The target is a C-type lectin domain-containing protein from Caenorhabditis.

Target sequence: MLLKQLVLTFTISIGLASSACFDNGDKEIQGGCYKFVPQKLTWDDARNWCHYQNPVTASYLAYVPNQFTSNFLASYARSAFGTDDGNFWIGLSRSSNGSWTWDNGFPVGWTNFGPQNGQNYGAESIVNAKWNAYGSSDKYFFVCSYDPAAPPTFPPPQSTTTSSPVAVSTQAVPTTTV

Starting minibinder: NNPSPGMAQDELMQQLREWQQEFLRETDPGARDALKREIRDFLDARIEYLRSQGKSVEVNEYIKTNVMERLSQ

Every structure and outcome we'll discuss is a computed view of the interface, and none has been measured at the bench.

## Variant 1: N66Y+R70Y

We begin with two tyrosines in binder helix 3. N66 hydrogen-bonds to the backbone of target V56, while R70 bonds to the backbone of target N54 and T153, linking two loops.

The pair is predicted to destabilize the complex severely. No reliable binding arrangement emerges. The rings may be too bulky here, though we can't separate their effects.

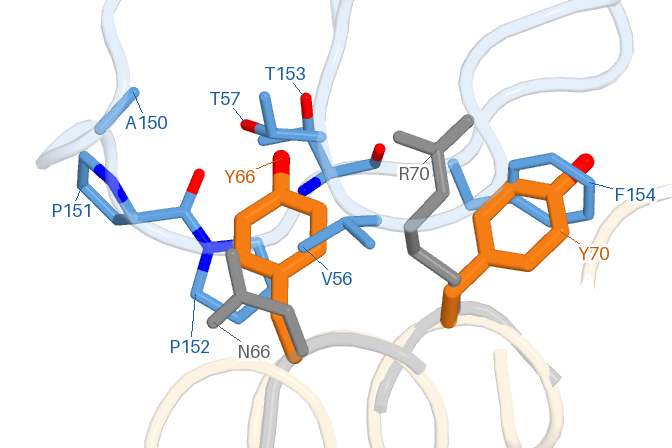
N66Y+R70Y overlaid on the starting pose near target V56, T57 and P152, with old side chains gray, new ones orange and target residues blue. Each close-up shows one of several predicted models, with close polar atoms joined by dashes; some don't hold up in repeat predictions, and the text doesn't count them.

## Variant 2: E69L

Binder E69, also in helix 3, rests against target P152. Suppose it becomes leucine.

Predicted affinity is higher, and this becomes our baseline, the design that later mutations build on. L69 touches target P152 and F154, and binder I63 picks up target F22, although two hydrogen bonds disappear elsewhere. A nonpolar side chain probably suits those rings better than a charged one.

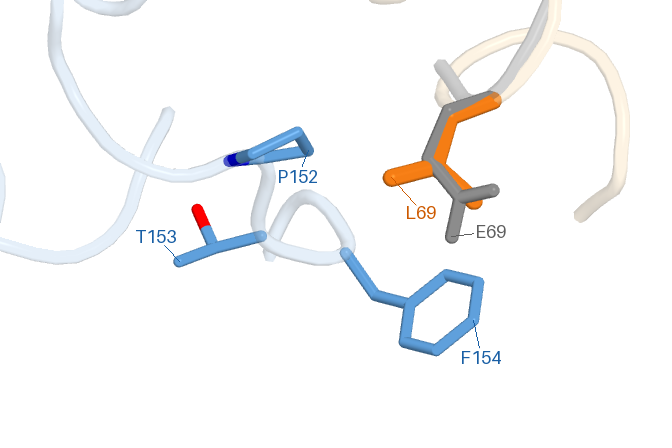
E69L beside target P152, T153 and F154.

## Variant 3: R17I+Q20R

Over in helix 1, binder R17 forms a salt bridge with target D23 and bonds to the backbone of target Q53. Both R17 and binder Q20 lie against target P55.

With isoleucine at 17 and arginine at 20, the design comes out far behind in the prediction. Its placement is too uncertain to read contacts from. Removing the salt bridge is one plausible cause.

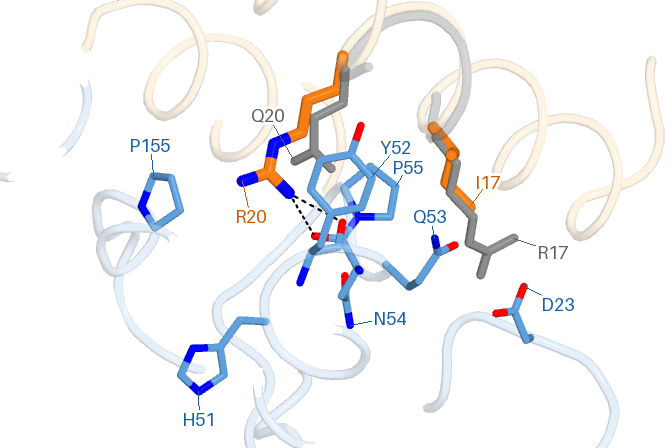
R17I+Q20R near target D23, Y52, Q53 and P55.

## Variant 4: R17I

Now take R17I alone, replacing the arginine that pairs with target D23 and leaving binder Q20 in place.

This is computed to be strongly unfavorable. Isoleucine still touches target Q53 and P55, but the salt bridge and hydrogen bond are gone, the binder shifts, and its L69 leaves target F154. In this baseline, the arginine's polar contacts seem to hold the pose.

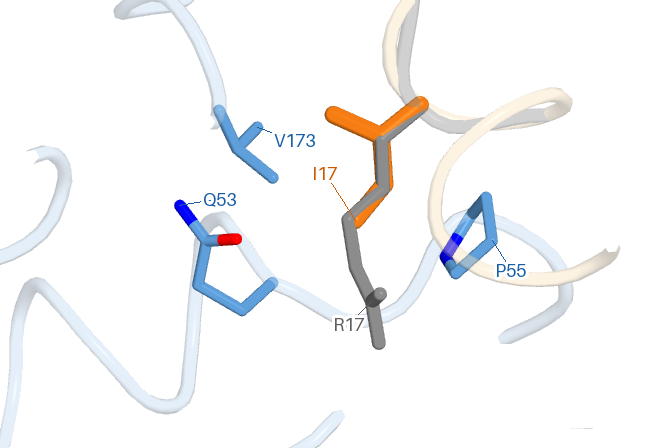
R17I near target Q53 and P55, with the old binder overlaid on the new pose.

## Variant 5: M13I+L69Y

Binder M13 reaches from helix 1 across target F22, D23, P55 and V56, and binder L69 covers target P152 and F154. They become isoleucine and tyrosine.

Together they are expected to hurt badly, and no convincing docked structure appears. Branched isoleucine may lack methionine's reach, or tyrosine may crowd its site.

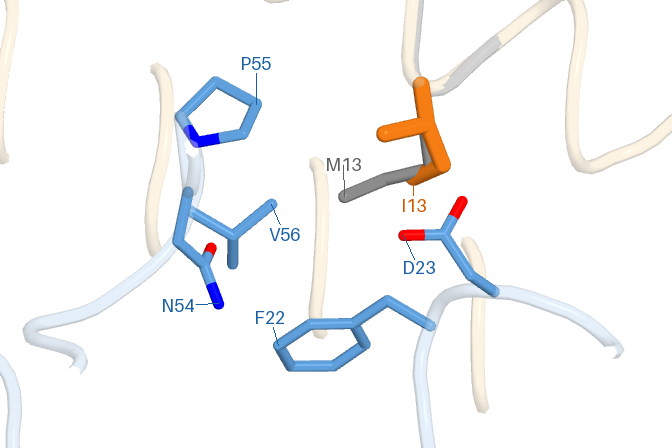
M13I overlaid on the baseline pose, among target F22, D23, P55 and V56.

## Variant 6: Q20M+R70H

Here methionine replaces binder Q20, which leans on target P55. Histidine replaces binder R70, which in this baseline bonds to that proline's backbone and touches target V56 and T57.

Predicted affinity is far lower, with the binder's position unresolved. Perhaps a short, rigid ring fits poorly at 70, but the methionine could also be responsible.

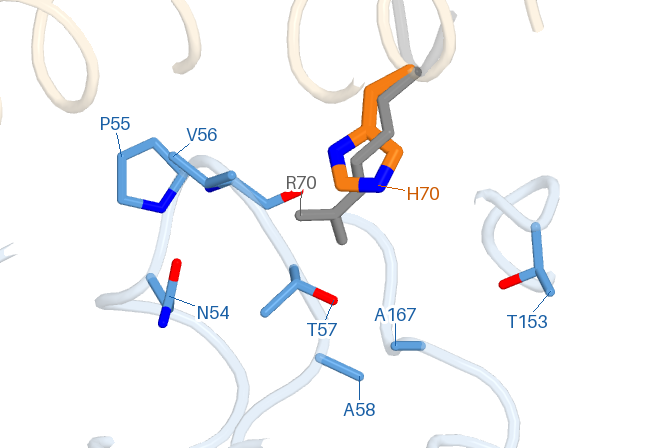
R70H overlaid on the baseline pose, near target P55, V56 and T57.

## Variant 7: Q20R+Y62R

Next come two arginines. Binder Q20 touches target P55. Binder Y62, in helix 3, contacts target F22, V56, P148 and A149 and bonds to the target backbone at P148 and A150.

The pair is predicted to stabilize the complex, so we carry both forward. R62 keeps only target F22, and R20 merely grazes target Y52, N54 and P55. The binder shifts, bringing its V59 onto target A20 and its L69 and Q73 away from target F154. These contacts don't readily explain the gain.

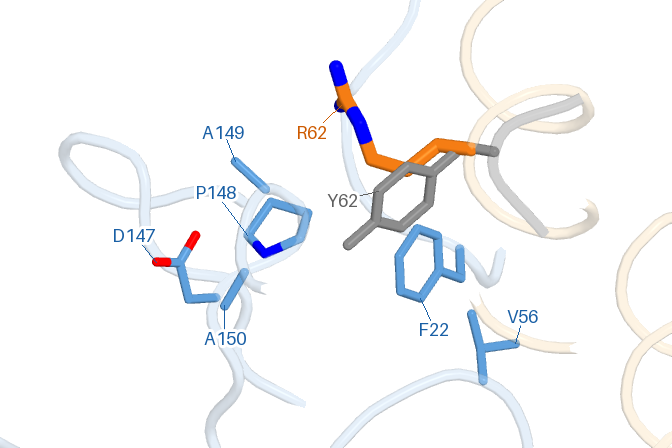
Y62R with target F22, V56, P148 and A150.

## Variant 8: Q9W+L69F

Binder Q9, in helix 1, now bonds to the backbone of target F22 and touches target N24, while binder L69 sits on target P152. Both become aromatic.

The combination is computed to be highly unfavorable and yields no trustworthy pose. Bulk is a reasonable suspect at either site, but neither mutation is tested alone.

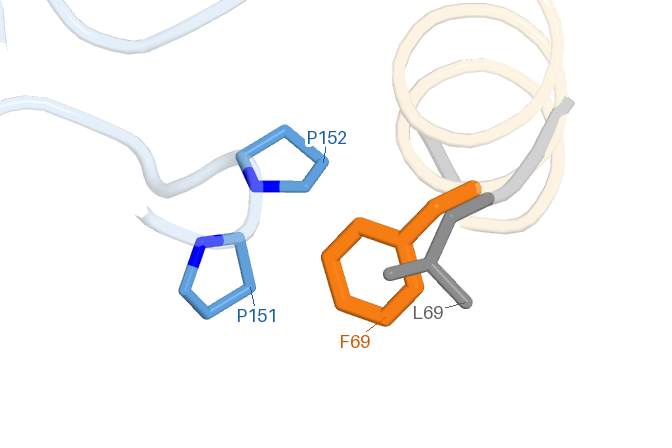
L69F overlaid on the baseline pose, beside target P151 and P152.

## Variant 9: Q9S+R17I

This time binder Q9, next to target F22 and N24, shrinks to serine. Isoleucine replaces binder R17, which touches target Q53 and P55 and bonds to the Q53 backbone.

This variant comes out ahead in the prediction and becomes the baseline. In a shifted pose, S9 hydrogen-bonds to target D23 and the N24 backbone, while I17 keeps target Q53 and P55.

Why the contrast with variant 4? Binder R17 has already lost its salt bridge in the preceding baseline, so replacing it probably costs less, and serine now engages target D23. We can't credit either mutation alone.

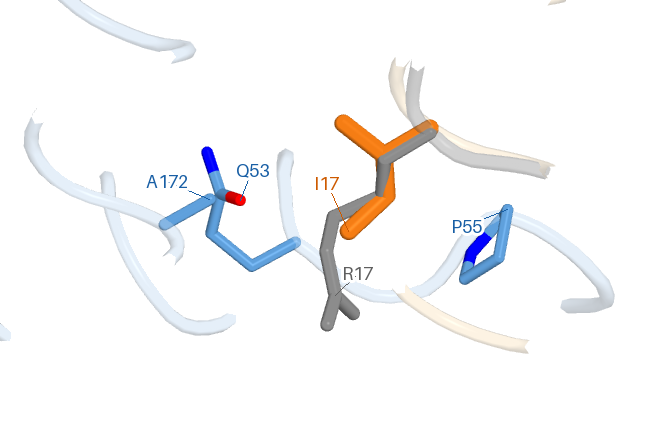
R17I beside target Q53 and P55, with the old binder superimposed on the new pose.

## Variant 10: I17W

Staying at binder position 17, we swap the isoleucine lying on target Q53 and P55 for tryptophan.

The mutation is expected to hurt. W17 gains a hydrogen bond to the backbone of target Y52, but loses target P55 as the binder moves. The new bond apparently doesn't repay the disturbed packing.

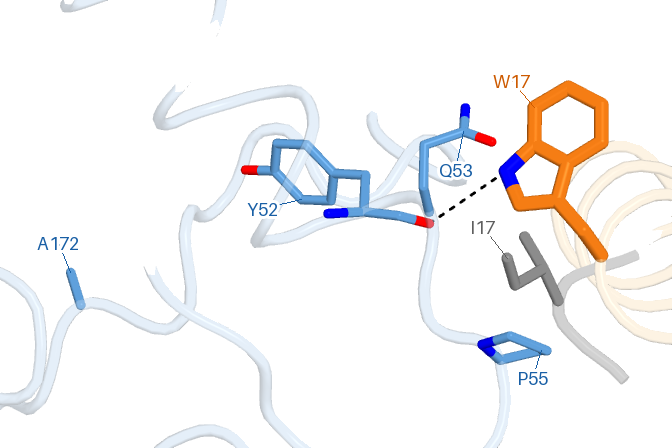
I17W near target Y52, Q53 and P55.

## Variant 11: S9V+R25Y

Valine replaces binder S9, the hydrogen-bond partner of target D23 and N24. Farther along helix 1, tyrosine replaces R25, which has no consistent target contact.

Predicted affinity is lower. V9 touches the same two residues without bonding to them, and Y25 finds no steady partner. The pose shifts, and binder R70 picks up target T57. Losing the serine hydroxyl is the likeliest cause, though it isn't isolated.

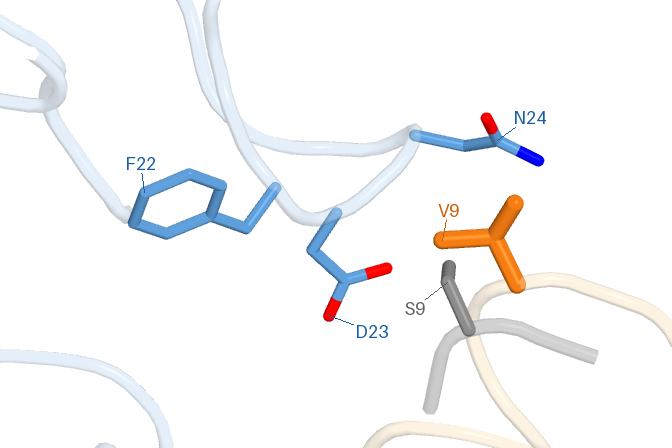
S9V beside target F22, D23 and N24.

## Variant 12: Q21S+R70L

Binder Q21, in helix 1, only brushes target V166. Binder R70 bonds to the backbone of target N54 and P55 and touches target P152. They become serine and leucine.

The pair is computed to be favorable, and both join the baseline. S21 makes no lasting contact, while L70 lies against target P152 and T153. As the pose adjusts, binder R20 bonds to the backbone of target Y52, and binder V67 leaves target V56. Leucine may suit this proline-rich stretch without the bulk of a ring, though serine could contribute too.

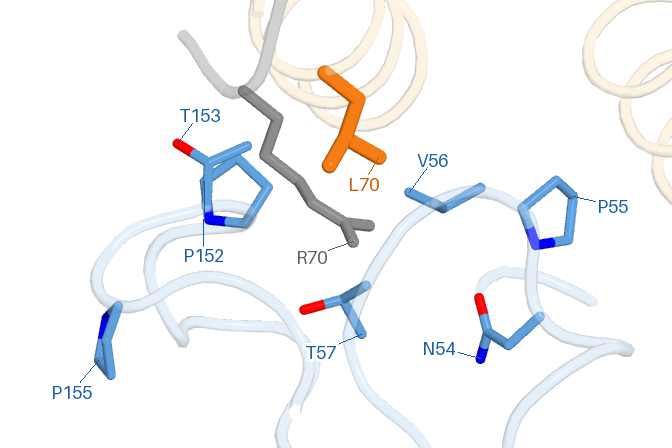
R70L with target N54, P55, P152 and T153.

## Variant 13: Q14T+L16Y

In helix 1, threonine replaces binder Q14, which skims target Q53, and tyrosine replaces binder L16, which presses on target P55.

These mutations are predicted to destabilize the complex greatly, leaving no dependable pose. Since Q14 makes so little contact, crowding at 16 seems the likelier explanation.

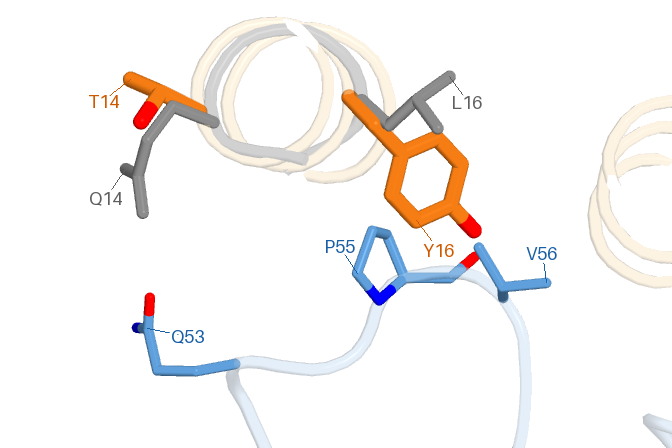
Q14T+L16Y overlaid on the baseline pose, near target Q53, P55 and V56.

## Variant 14: L16K+I63L

Now binder L16, on target P55, becomes lysine. In helix 3, binder I63, which contacts target F22 and V56, becomes leucine.

The prediction puts this variant far behind and cannot place it with confidence. A charge in a nonpolar contact could be costly, and so could the altered branching at 63.

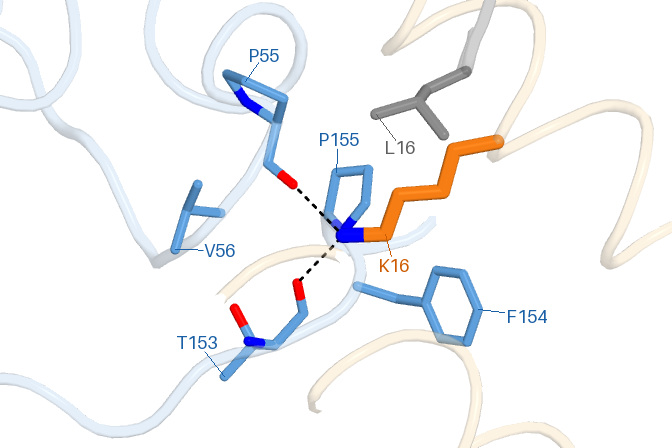
L16K near target P55, V56 and F154.

## Variant 15: S9N

Binder S9 bonds to target D23 and the N24 backbone. What happens with asparagine, also polar but larger?

The swap is expected to hurt. N9 bonds to target N24 but gives up D23, while binder I17 and S21 gain contacts with target Y52. As with valine, losing the bond to target D23 may be what matters.

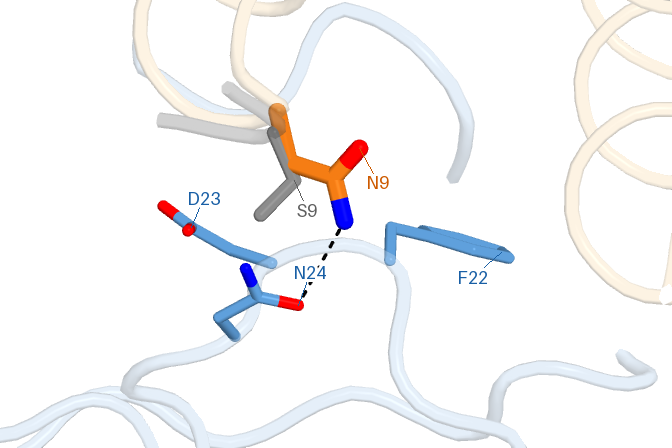
S9N beside target F22, D23 and N24.

## What this target wants

The best design overall is variant 12, carrying Q9S+R17I+Q20R+Q21S+Y62R+E69L+R70L. Its predicted affinity is far higher than the starting design's, and its interface is modelled with confidence.

Final sequence: NNPSPGMASDELMQQLIEWRSEFLRETDPGARDALKREIRDFLDARIEYLRSQGKSVEVNERIKTNVMLLLSQ

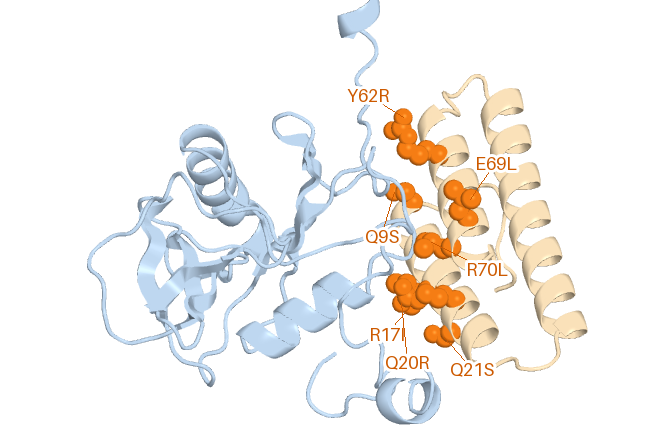
The whole final complex, with the target pale blue, the binder pale orange and side chains that differ from the start as orange spheres.

The predictions favor a mostly nonpolar face, built from two helices and laid across the target's loops. At its center, binder M13, L16 and I17 gather around target P55, while binder M13 and I63 cover target F22 and V56. Binder V59 and R62 also meet target F22. Binder N66 spans target V56 and P152, and leucines at binder 69 and 70 rest on that proline.

At the edges, the predictions favor well-placed hydrogen bonds: a small serine at binder 9 for target D23 and N24, and arginine at binder 20 reaching the backbone of target Y52.

They disfavor tryptophan at binder 17 and asparagine at 9. Variants with rings at binder 9, 16, 66, 69 or 70, a charge at 16, or reshaped side chains at 13 or 63 all fall far behind, though that evidence comes from paired mutations. And context matters: R17I is predicted to be very costly where it removes a salt bridge to target D23, yet it belongs to a favorable pair once that bridge is gone and binder S9 takes up the aspartate.